The target is a nuclear transport factor 2 family protein from Polynucleobacter: MPEIDLHLEGENLYRQFITEIVGQNWSAVEAMISPSFQSVHSDGARDHIAELALIKGVNLGIYTLHDFKVTKANNHLVVTSWISIEETINGERLSTKSSPRLSVWDKTPTGWQLIALANFNPV

The starting binder is an antibody Fv: VH: EVQLVQSGAEVKKPGASVKVSCKASGYTFTDYYMHWVRQAPGQGLEWIGYIDPEDGYTTYARKFQGRVTMTADTSTSTVYMELSSLRSEDTAVYYCARVSIDEPGGFAYWGQGTLVTVSS VL: DVQVTQSPSSLSASVGDRVTITCRSSQSVKYGPMNNDASWYLHKPGKAPQLLIYETSNRASGVPDRFSGSGSGTDFTLTISSLQPEDFATYYCQQTVSGELTFGQGTKVEIK

Predicted starting complex, target first:
Amino acid sequence: MPEIDLHLEGENLYRQFITEIVGQNWSAVEAMISPSFQSVHSDGARDHIAELALIKGVNLGIYTLHDFKVTKANNHLVVTSWISIEETINGERLSTKSSPRLSVWDKTPTGWQLIALANFNPV
Amino acid sequence: EVQLVQSGAEVKKPGASVKVSCKASGYTFTDYYMHWVRQAPGQGLEWIGYIDPEDGYTTYARKFQGRVTMTADTSTSTVYMELSSLRSEDTAVYYCARVSIDEPGGFAYWGQGTLVTVSS
Amino acid sequence: DVQVTQSPSSLSASVGDRVTITCRSSQSVKYGPMNNDASWYLHKPGKAPQLLIYETSNRASGVPDRFSGSGSGTDFTLTISSLQPEDFATYYCQQTVSGELTFGQGTKVEIK
């Protein structure tokens, strides 16, 4: 599969995942997450049940996803990116907090599923 | 040799839908995504989206989200692009296109184009 | 929201001239390695676009060596070292911006 098609697919998998979360489309989000899922955050690891519970409490505010890289290993896509979240005070932009992200996607007969996620602290 | 052969020209009224086909030959149909690109008269090229023929997974450009549907029929090696709620600005030549494994990053293979005219 | 801008939008040149076309996107490349690429196409009326350059600097099969590409990040350049009569066409760059393949508005090259 050509590199540009892989990159488009990996980038758009993560973008769609975030879009569904922001839209609070919980059935879509849940369907995207594998029962074999694991994540890591600075405070520890989570399975799919615990990660979904965390996700349901998320409010991103103004964000931008950027600087995507995508690689393929067998039927998996490994996607890295950054998320930048704007902090505002009194309606003015004060700062931007930027965090790297890793996700791993598995191609199943029923579609792509998220099998791993790493959420790093802002730098 | 890779060939992409599209359906013939269409004339439609505003509010209608159009379904354009692209029949692929000369390669393993399910191994490559099929992209759609259009060009309105006097305008530049515009990417619409792609379909993975293996499982029907699609990604659409944000501008077309909600109005475009792509499908694939592996038994005939054919992809379809349907655009609904047509407007006059949807008048364009519609192309199917494929990336070559040897020249990744760009569309090396194109269909001949299908003119869709939307007129009141 | 997503923009890829070519400069110039049109130009007139003579056979033998050196022609340079630039392509710039509005996307961020603030973090991570600079691994974005651009593709370039030649388009003549009544024909499908023709791939000239892929992955920024590689010529597609059958493309003469007078065509070259360069650049990185969000800024890319197509150069035609010695313009020929058959090079009269509209040229498009393409970048991936925010998960979409995005074409520039085009550059029409007219032979004087």
């Amino acid at each position: 599969m050509p590199e540009i098609d892989l990159h488009l697919e990996g980038e758009n998998l993560y973008r769609q995942f975030i879009t569904e979360i922001v839209g609070q489309n919980w059935s879509a989000v849940e369907a995207m997450i594998s029962p074999s899922f694991q994540s890591v955050h600075s405070d520890g690891a989570r399975d799919h049940i615990a990660e979904l519970a965390l996700i349901k409490g998320v409010n991103l505010g103004i964000y931008t996803l950027h600087d995507f890289k995508v690689t393929k290993a067998n039927n998996h896509l490994v996607v890295t990116s950054w998320i930048s979240i704007e902090e505002t005070i009194n309606g003015e932009r004060l700062s931007t907090k930027s965090s790297p992200r890793l996700s791993v996607w598995d191609k199943t007969p029923t579609g792509w599923q998220l099998i791993a996620l790493a959420n790093f602290n802002p730098v | 040799e890779v060939q992409l052969v599209q359906s013939g020209a269409e004339v439609k009224k505003p509010g209608a839908s159009v379904k354009v086909s692209c029949k692929a030959s000369g390669y393993t149909f399910t191994d490559y995504y099929m992209h759609w690109v259009r060009q309105a008269p006097g305008q530049g090229l515009e990417w619409i989206g792609y379909i993975d023929p293996e499982d029907g997974y699609t990604t659409y450009a944000r501008k077309f989200q909600g109005r475009v549907t792509m499908t694939a029929d592996t038994s005939t090696s054919t992809v379809y692009m349907e655009l609904s709620s047509l407007r006059s600005e949807d008048t364009a030549v519609y192309y199917c296109a494929r990336v070559s494994i040897d020249e990744p990053g760009g569309f090396a293979y194109w269909g001949q184009g299908t003119l869709v005219t939307v007129s009141s | 929201d997503v923009q890829v801008t070519q400069s110039p939008s049109s130009l007139s040149a003579s056979v033998g001239d050196r022609v340079t076309i630039t392509c710039r996107s509005s996307q961020s490349v603030k973090y991570g390695p600079m691994n974005n690429d651009a593709s370039w196409y030649l388009h003549k009326p009544g024909k499908a676009p023709q791939l000239l350059i892929y992955e920024t600097s590689n010529r597609a099969s059958g493309v003469p060596d007078r065509f070259s590409g360069s650049g990185s990040g969000t800024d890319f350049t197509l150069t035609i070292s010695s313009l020929q009569p058959e090079d009269f066409a509209t040229y498009y760059c393409q970048q991936t911006v925010s998960g979409e393949l995005t074409f520039g508005q085009g550059t029409k090259v007219e032979i004087k």

The site centres on the target's N-terminus and first helix, Met1 to Arg15, with His66, Asp67 and Trp82 forming one adjoining patch and Lys107 and Trp112 another. Antibody residues carry H: or L: for the heavy or light chain and are numbered sequentially along each; target residues have no prefix. All structures and binding outcomes here are computed, not measured.

The model suggests that H:p.Gly105Ser + L:p.Asp37Tyr leaves affinity higher than at the start. H:Ser105, in CDR-H3, only grazes Ile4, as the glycine did. In CDR-L1, L:Asp37 had no stable contact, while the tyrosine just reaches Glu3, so removing a negative charge near that glutamate may help. Hydrogen bonds also appear from L:Ser28 to Asp67 and from the L:Pro33 backbone to Lys69. This mutant becomes the working design.

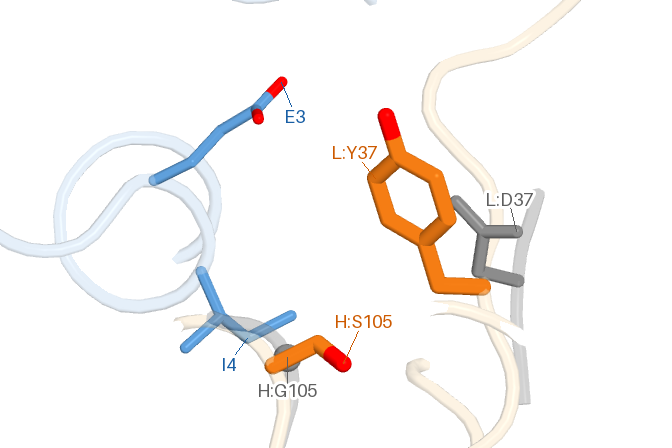
H:p.Gly105Ser + L:p.Asp37Tyr beside Glu3 and Ile4, with old side chains gray, new ones orange and target residues blue. In every panel, a dashed line is a polar contact in that particular model; the text follows the consensus of the predictions, so the two can differ.

Compared with the working design, H:p.Ser100Val + L:p.Glu100Tyr produces far looser predicted binding. H:Ser100 lay at the edge of Pro2 and L:Glu100 at the edge of Leu8. The mutant cannot be placed reliably, and such faint contacts do not explain the loss.

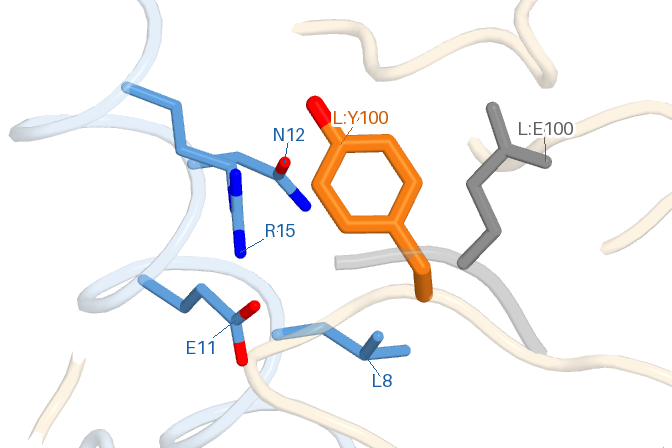
L:p.Glu100Tyr laid onto the earlier pose, near Leu8, Glu11, Asn12 and Arg15.

Once H:p.Ser100Met + L:p.Glu100Val is introduced, the antibody is predicted to become a much weaker binder. Again the light contacts with Pro2 and Leu8 give way to an uncertain pose. Both pairs replace polar CDR3 residues with more hydrophobic ones, perhaps disturbing loop shape.

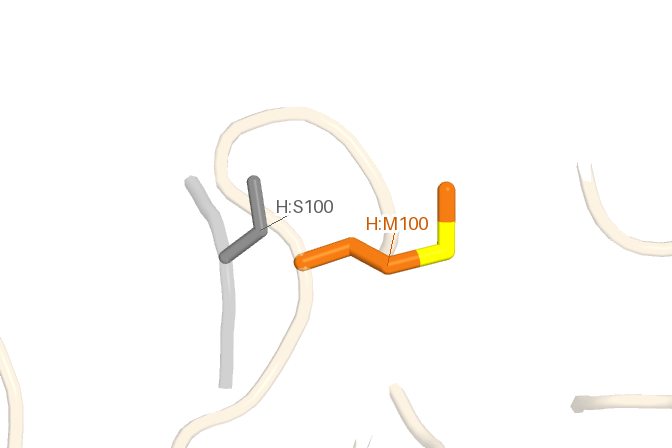
H:p.Ser100Met, with no target residue close enough to draw.

When introduced into the working design, H:p.Asp55Glu + L:p.Thr96Leu improves modelled binding. In CDR-H2, the longer H:Glu55 keeps the salt bridge to Lys107 and also packs against it, while H:Glu54 replaces H:Asp52 as another partner for that lysine. In CDR-L3, L:Thr96 only skimmed the helix, whereas leucine rests on Ile4 and His7, plausibly filling the space better. H:Tyr50 gains hydrogen bonds to Asn12 and the Leu8 backbone, although L:Ser28 loses its hold on His66 and Asp67. Either mutation could be responsible, and both join the working design.

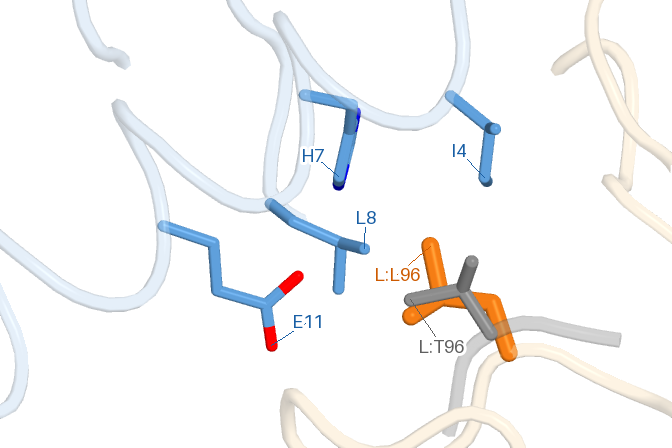
L:p.Thr96Leu beside Ile4, His7, Leu8 and Glu11.

My expectation from the model is that H:p.Asp31Gly + L:p.Gly99Leu greatly weakens binding. H:Asp31 hardly met Met1, but the L:Gly99 backbone hydrogen-bonded to Glu11 and Asn12. No dependable pose emerges; I suspect that a loop lying so close to the helix has no room for leucine.

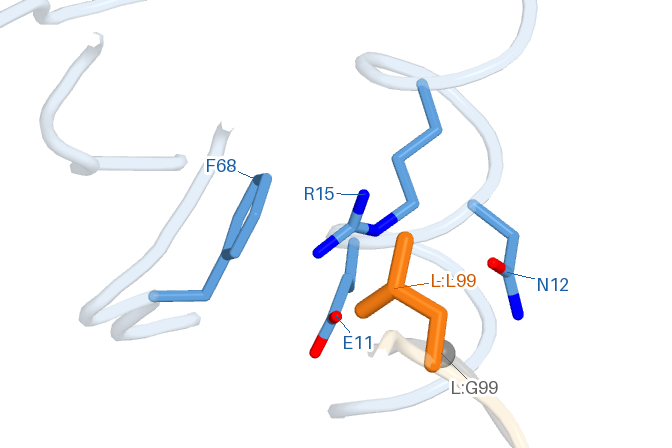
L:p.Gly99Leu laid onto the earlier pose, with Glu11, Asn12, Arg15 and Phe68.

The model suggests that H:p.Ser105Ile + L:p.Leu96Arg leaves affinity far lower than before. H:Ser105 brushed Ile4, and L:Leu96 lay against Ile4 and His7. The new arrangement is unresolved, but burying a charge beside Ile4 would probably be costly, and the bulkier isoleucine might crowd the same spot.

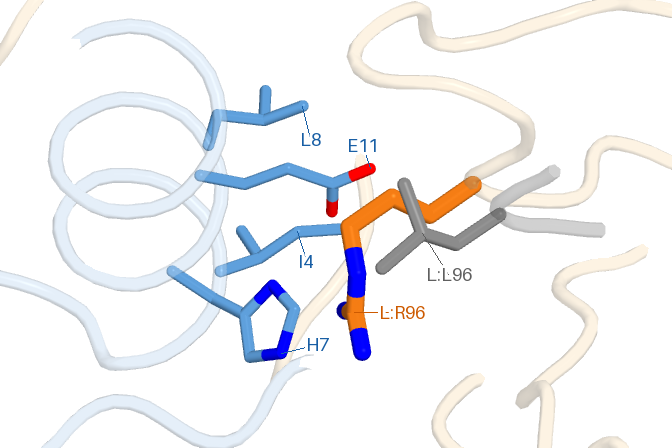
L:p.Leu96Arg with Ile4, His7, Leu8 and Glu11.

Set against the working design, L:p.Ser28Tyr + L:p.Ser98Tyr produces roughly equivalent predicted binding. Both serines made only glancing contacts. L:Tyr28 now leans on His66, and L:Tyr98 on Arg15 and Thr64, but this extra packing apparently brings no net benefit. Neither mutation is kept.

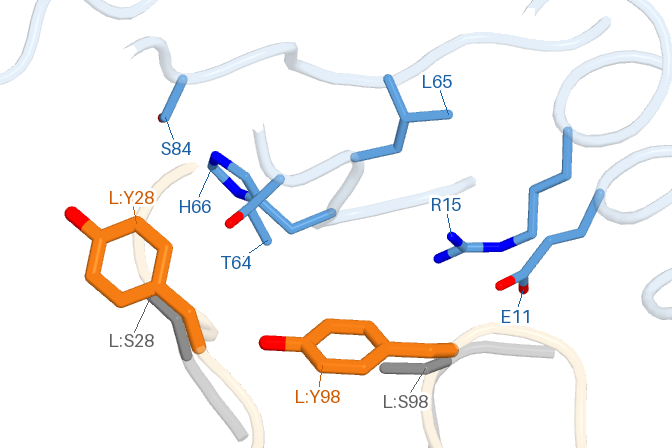
L:p.Ser28Tyr + L:p.Ser98Tyr near Glu11, Arg15, Thr64 and His66.

With H:p.Thr59Asn + L:p.Gly99Ser in place, the antibody becomes a much weaker binder in the model. H:Thr59 packed against Asn12, which the asparagine scarcely reaches. L:Ser99 still hydrogen-bonds to Glu11 and Asn12 and adds packing on Glu11, yet H:Tyr50 loses its bond to the Leu8 backbone and H:Glu54 its salt bridge. Even a small side chain in place of L:Gly99 may nudge the helix, though losing the threonine could matter as much.

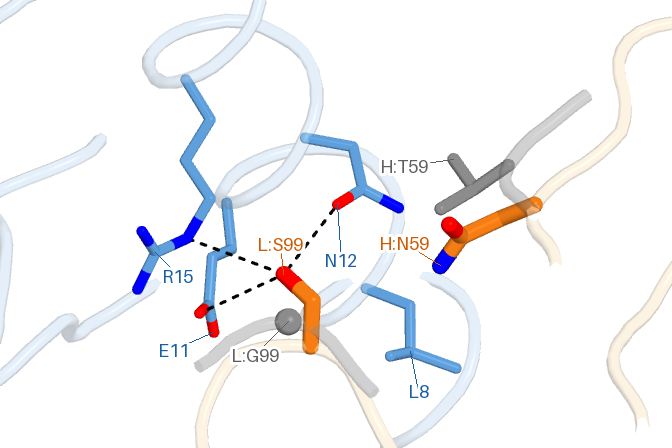
H:p.Thr59Asn + L:p.Gly99Ser beside Leu8, Glu11, Asn12 and Arg15.

Introducing H:p.Tyr33Ser + L:p.Ser28Leu severely impairs predicted binding. H:Tyr33, in CDR-H1, covered Met1, Asp5 and Glu9 and hydrogen-bonded to Glu9; serine offers only a backbone hydrogen bond to Asp5. L:Leu28 loses the slight contact with His66. The pose shifts, separating H:Pro104 from Pro2 and breaking the H:Tyr50 bond to Asn12. The missing ring seems the likelier cause.

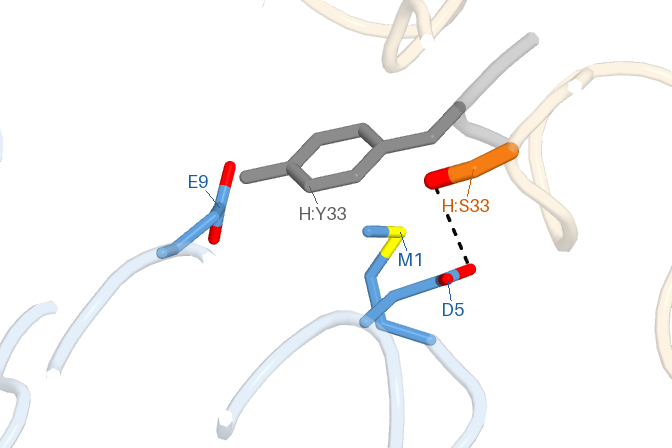
H:p.Tyr33Ser with Met1, Asp5 and Glu9.

I expect from the calculation that H:p.Asp31Ile + L:p.Tyr31Trp weakens binding sharply. H:Ile31 stays as marginal to Met1 as the aspartate was. L:Tyr31 nestled among His66, Asp67, Trp82 and the target's Ser98; tryptophan keeps the Asp67 contacts but otherwise lies against Lys69 and Thr80, as though too large for the original niche. H:Glu54 and H:Glu55 also lose their bridges to Lys107, while H:Asp52 regains its own.

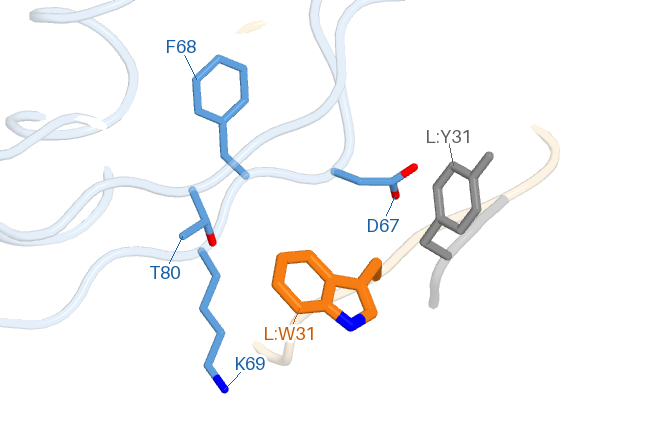
L:p.Tyr31Trp near Asp67, Phe68, Lys69 and Thr80, with the old binder laid onto the new pose.

The model suggests that H:p.His35Lys + H:p.Tyr57Ser leaves affinity much lower. The hydrogen bond from H:His35 to Asp5 becomes a salt bridge, but in a different pose. H:Tyr57 lay against Trp112 and hydrogen-bonded to its backbone, whereas serine makes no lasting contact. The new charge pair apparently cannot offset the lost ring, or lysine itself fits poorly.

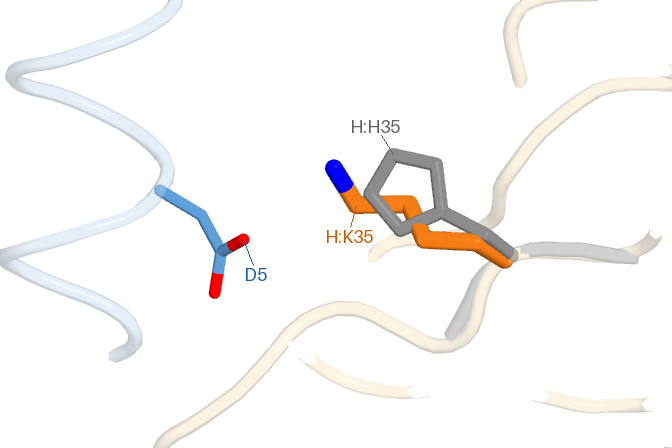
H:p.His35Lys and Asp5, with the old binder laid onto the new pose.

Relative to the working design, H:p.Val99Asp + H:p.Ile101Glu produces far looser computed binding. In CDR-H3, H:Val99 sat against Pro2, Ile4 and Asp5, and H:Ile101 against Met1 and Pro2. The mutant has no trustworthy pose. Carboxylates would seem ill suited to this greasy patch bordered by acids.

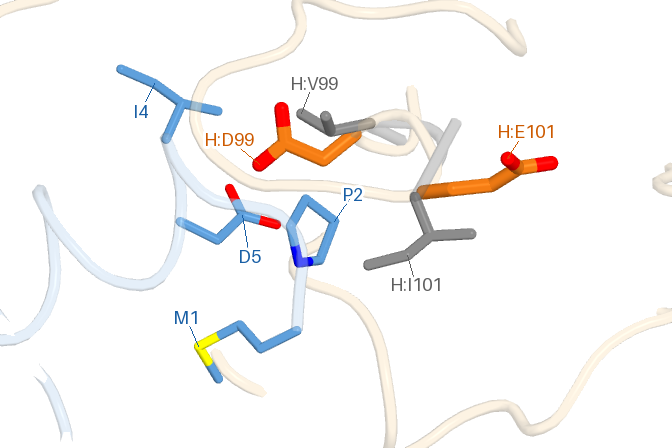
H:p.Val99Asp + H:p.Ile101Glu laid onto the earlier pose, with Met1, Pro2, Ile4 and Asp5.

Once H:p.Val99Ala + H:p.Ile101Met is introduced, the antibody is predicted to bind far more weakly. The packing on the target's N-terminus again gives way to an uncertain placement, although both replacements are nonpolar. Charge alone therefore cannot explain both mutants; the size and branched shape of one or both original residues probably matter.

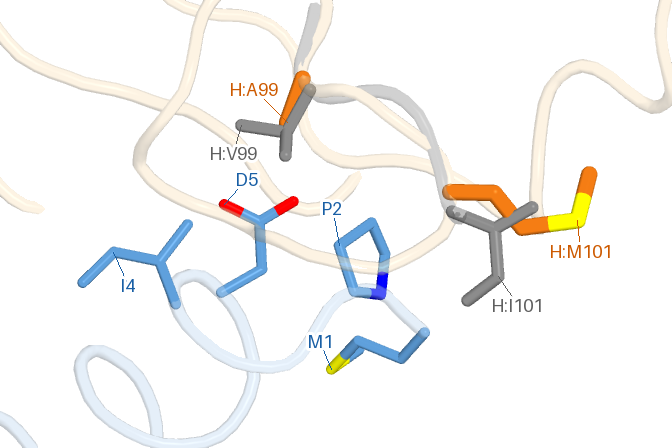
H:p.Val99Ala + H:p.Ile101Met laid onto the earlier pose, with Met1, Pro2, Ile4 and Asp5.

In the working design, H:p.Glu55Asn + L:p.Lys30Thr impairs modelled binding. Neutral H:Asn55 gives up the salt bridge and merely brushes Lys107 and Trp112, and a restored bridge from H:Asp52 seems not to compensate. L:Thr30 loses the backbone hydrogen bond that lysine made to Asp67, and neighbouring L:Tyr31 comes off Trp82, so both flanks may contribute.

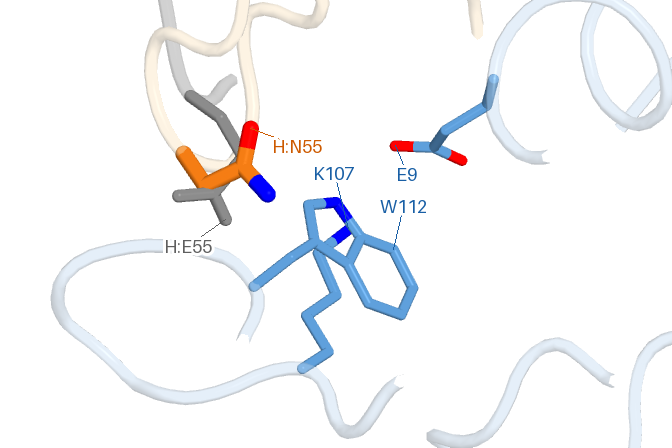
H:p.Glu55Asn near Glu9, Lys107 and Trp112.

My reading of the prediction is that L:p.Tyr31Ser + L:p.Tyr37Asp weakens binding. L:Ser31 only grazes His66 and Asp67, vacating the tyrosine's niche. In the working design as it now stands, L:Tyr37 hydrogen-bonds to Glu3 and packs against Glu3, Ile4 and His7; returning to aspartate removes all of this. H:Pro104 also loses its packing on Pro2 and its backbone hydrogen bond with Ile4, suggesting a looser hold on the start of the helix.

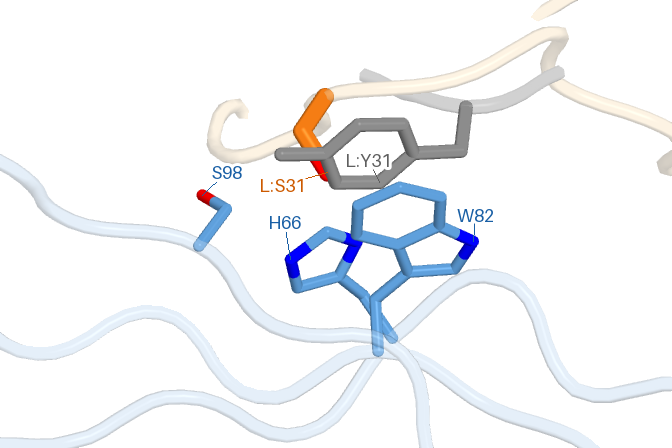
L:p.Tyr31Ser near the target's His66, Trp82 and Ser98, with the old binder laid onto the new pose.

The best design overall carries H:p.Asp55Glu + H:p.Gly105Ser + L:p.Asp37Tyr + L:p.Thr96Leu, has a confidently modelled interface, and is predicted to bind far better than the start: VH: EVQLVQSGAEVKKPGASVKVSCKASGYTFTDYYMHWVRQAPGQGLEWIGYIDPEEGYTTYARKFQGRVTMTADTSTSTVYMELSSLRSEDTAVYYCARVSIDEPSGFAYWGQGTLVTVSS VL: DVQVTQSPSSLSASVGDRVTITCRSSQSVKYGPMNNYASWYLHKPGKAPQLLIYETSNRASGVPDRFSGSGSGTDFTLTISSLQPEDFATYYCQQLVSGELTFGQGTKVEIK

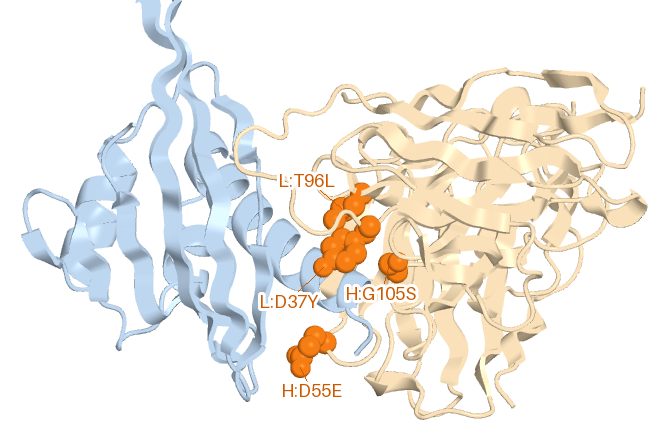
The whole final complex, with the target pale blue, the binder pale orange and side chains that differ from the start as orange spheres.

The predictions favor a binder that fits closely around the target's N-terminal helix. That means branched hydrophobic side chains at H:Val99, H:Ile101, L:Leu96 and L:Leu101 for the surface from Met1 to Leu8. It also means rings that can hydrogen-bond: H:Tyr33 to Glu9, H:His35 to Asp5, H:Tyr50 to Asn12 and L:Tyr37 to Glu3. Beside Asn12 they favor L:Gly99 and H:Thr59. On the flanks they favor acidic H:Glu54 and H:Glu55 facing Lys107, H:Tyr57 on Trp112, and L:Tyr31 against His66 and Trp82.

They disfavor charges in the hydrophobic patch, trimming the contact tyrosines, enlarging L:Tyr31 or L:Gly99, and more hydrophobic replacements for H:Ser100 and L:Glu100, while extra rings at L:Ser28 and L:Ser98 bring no predicted gain. Because every mutant changes two residues, each single-position preference remains an inference.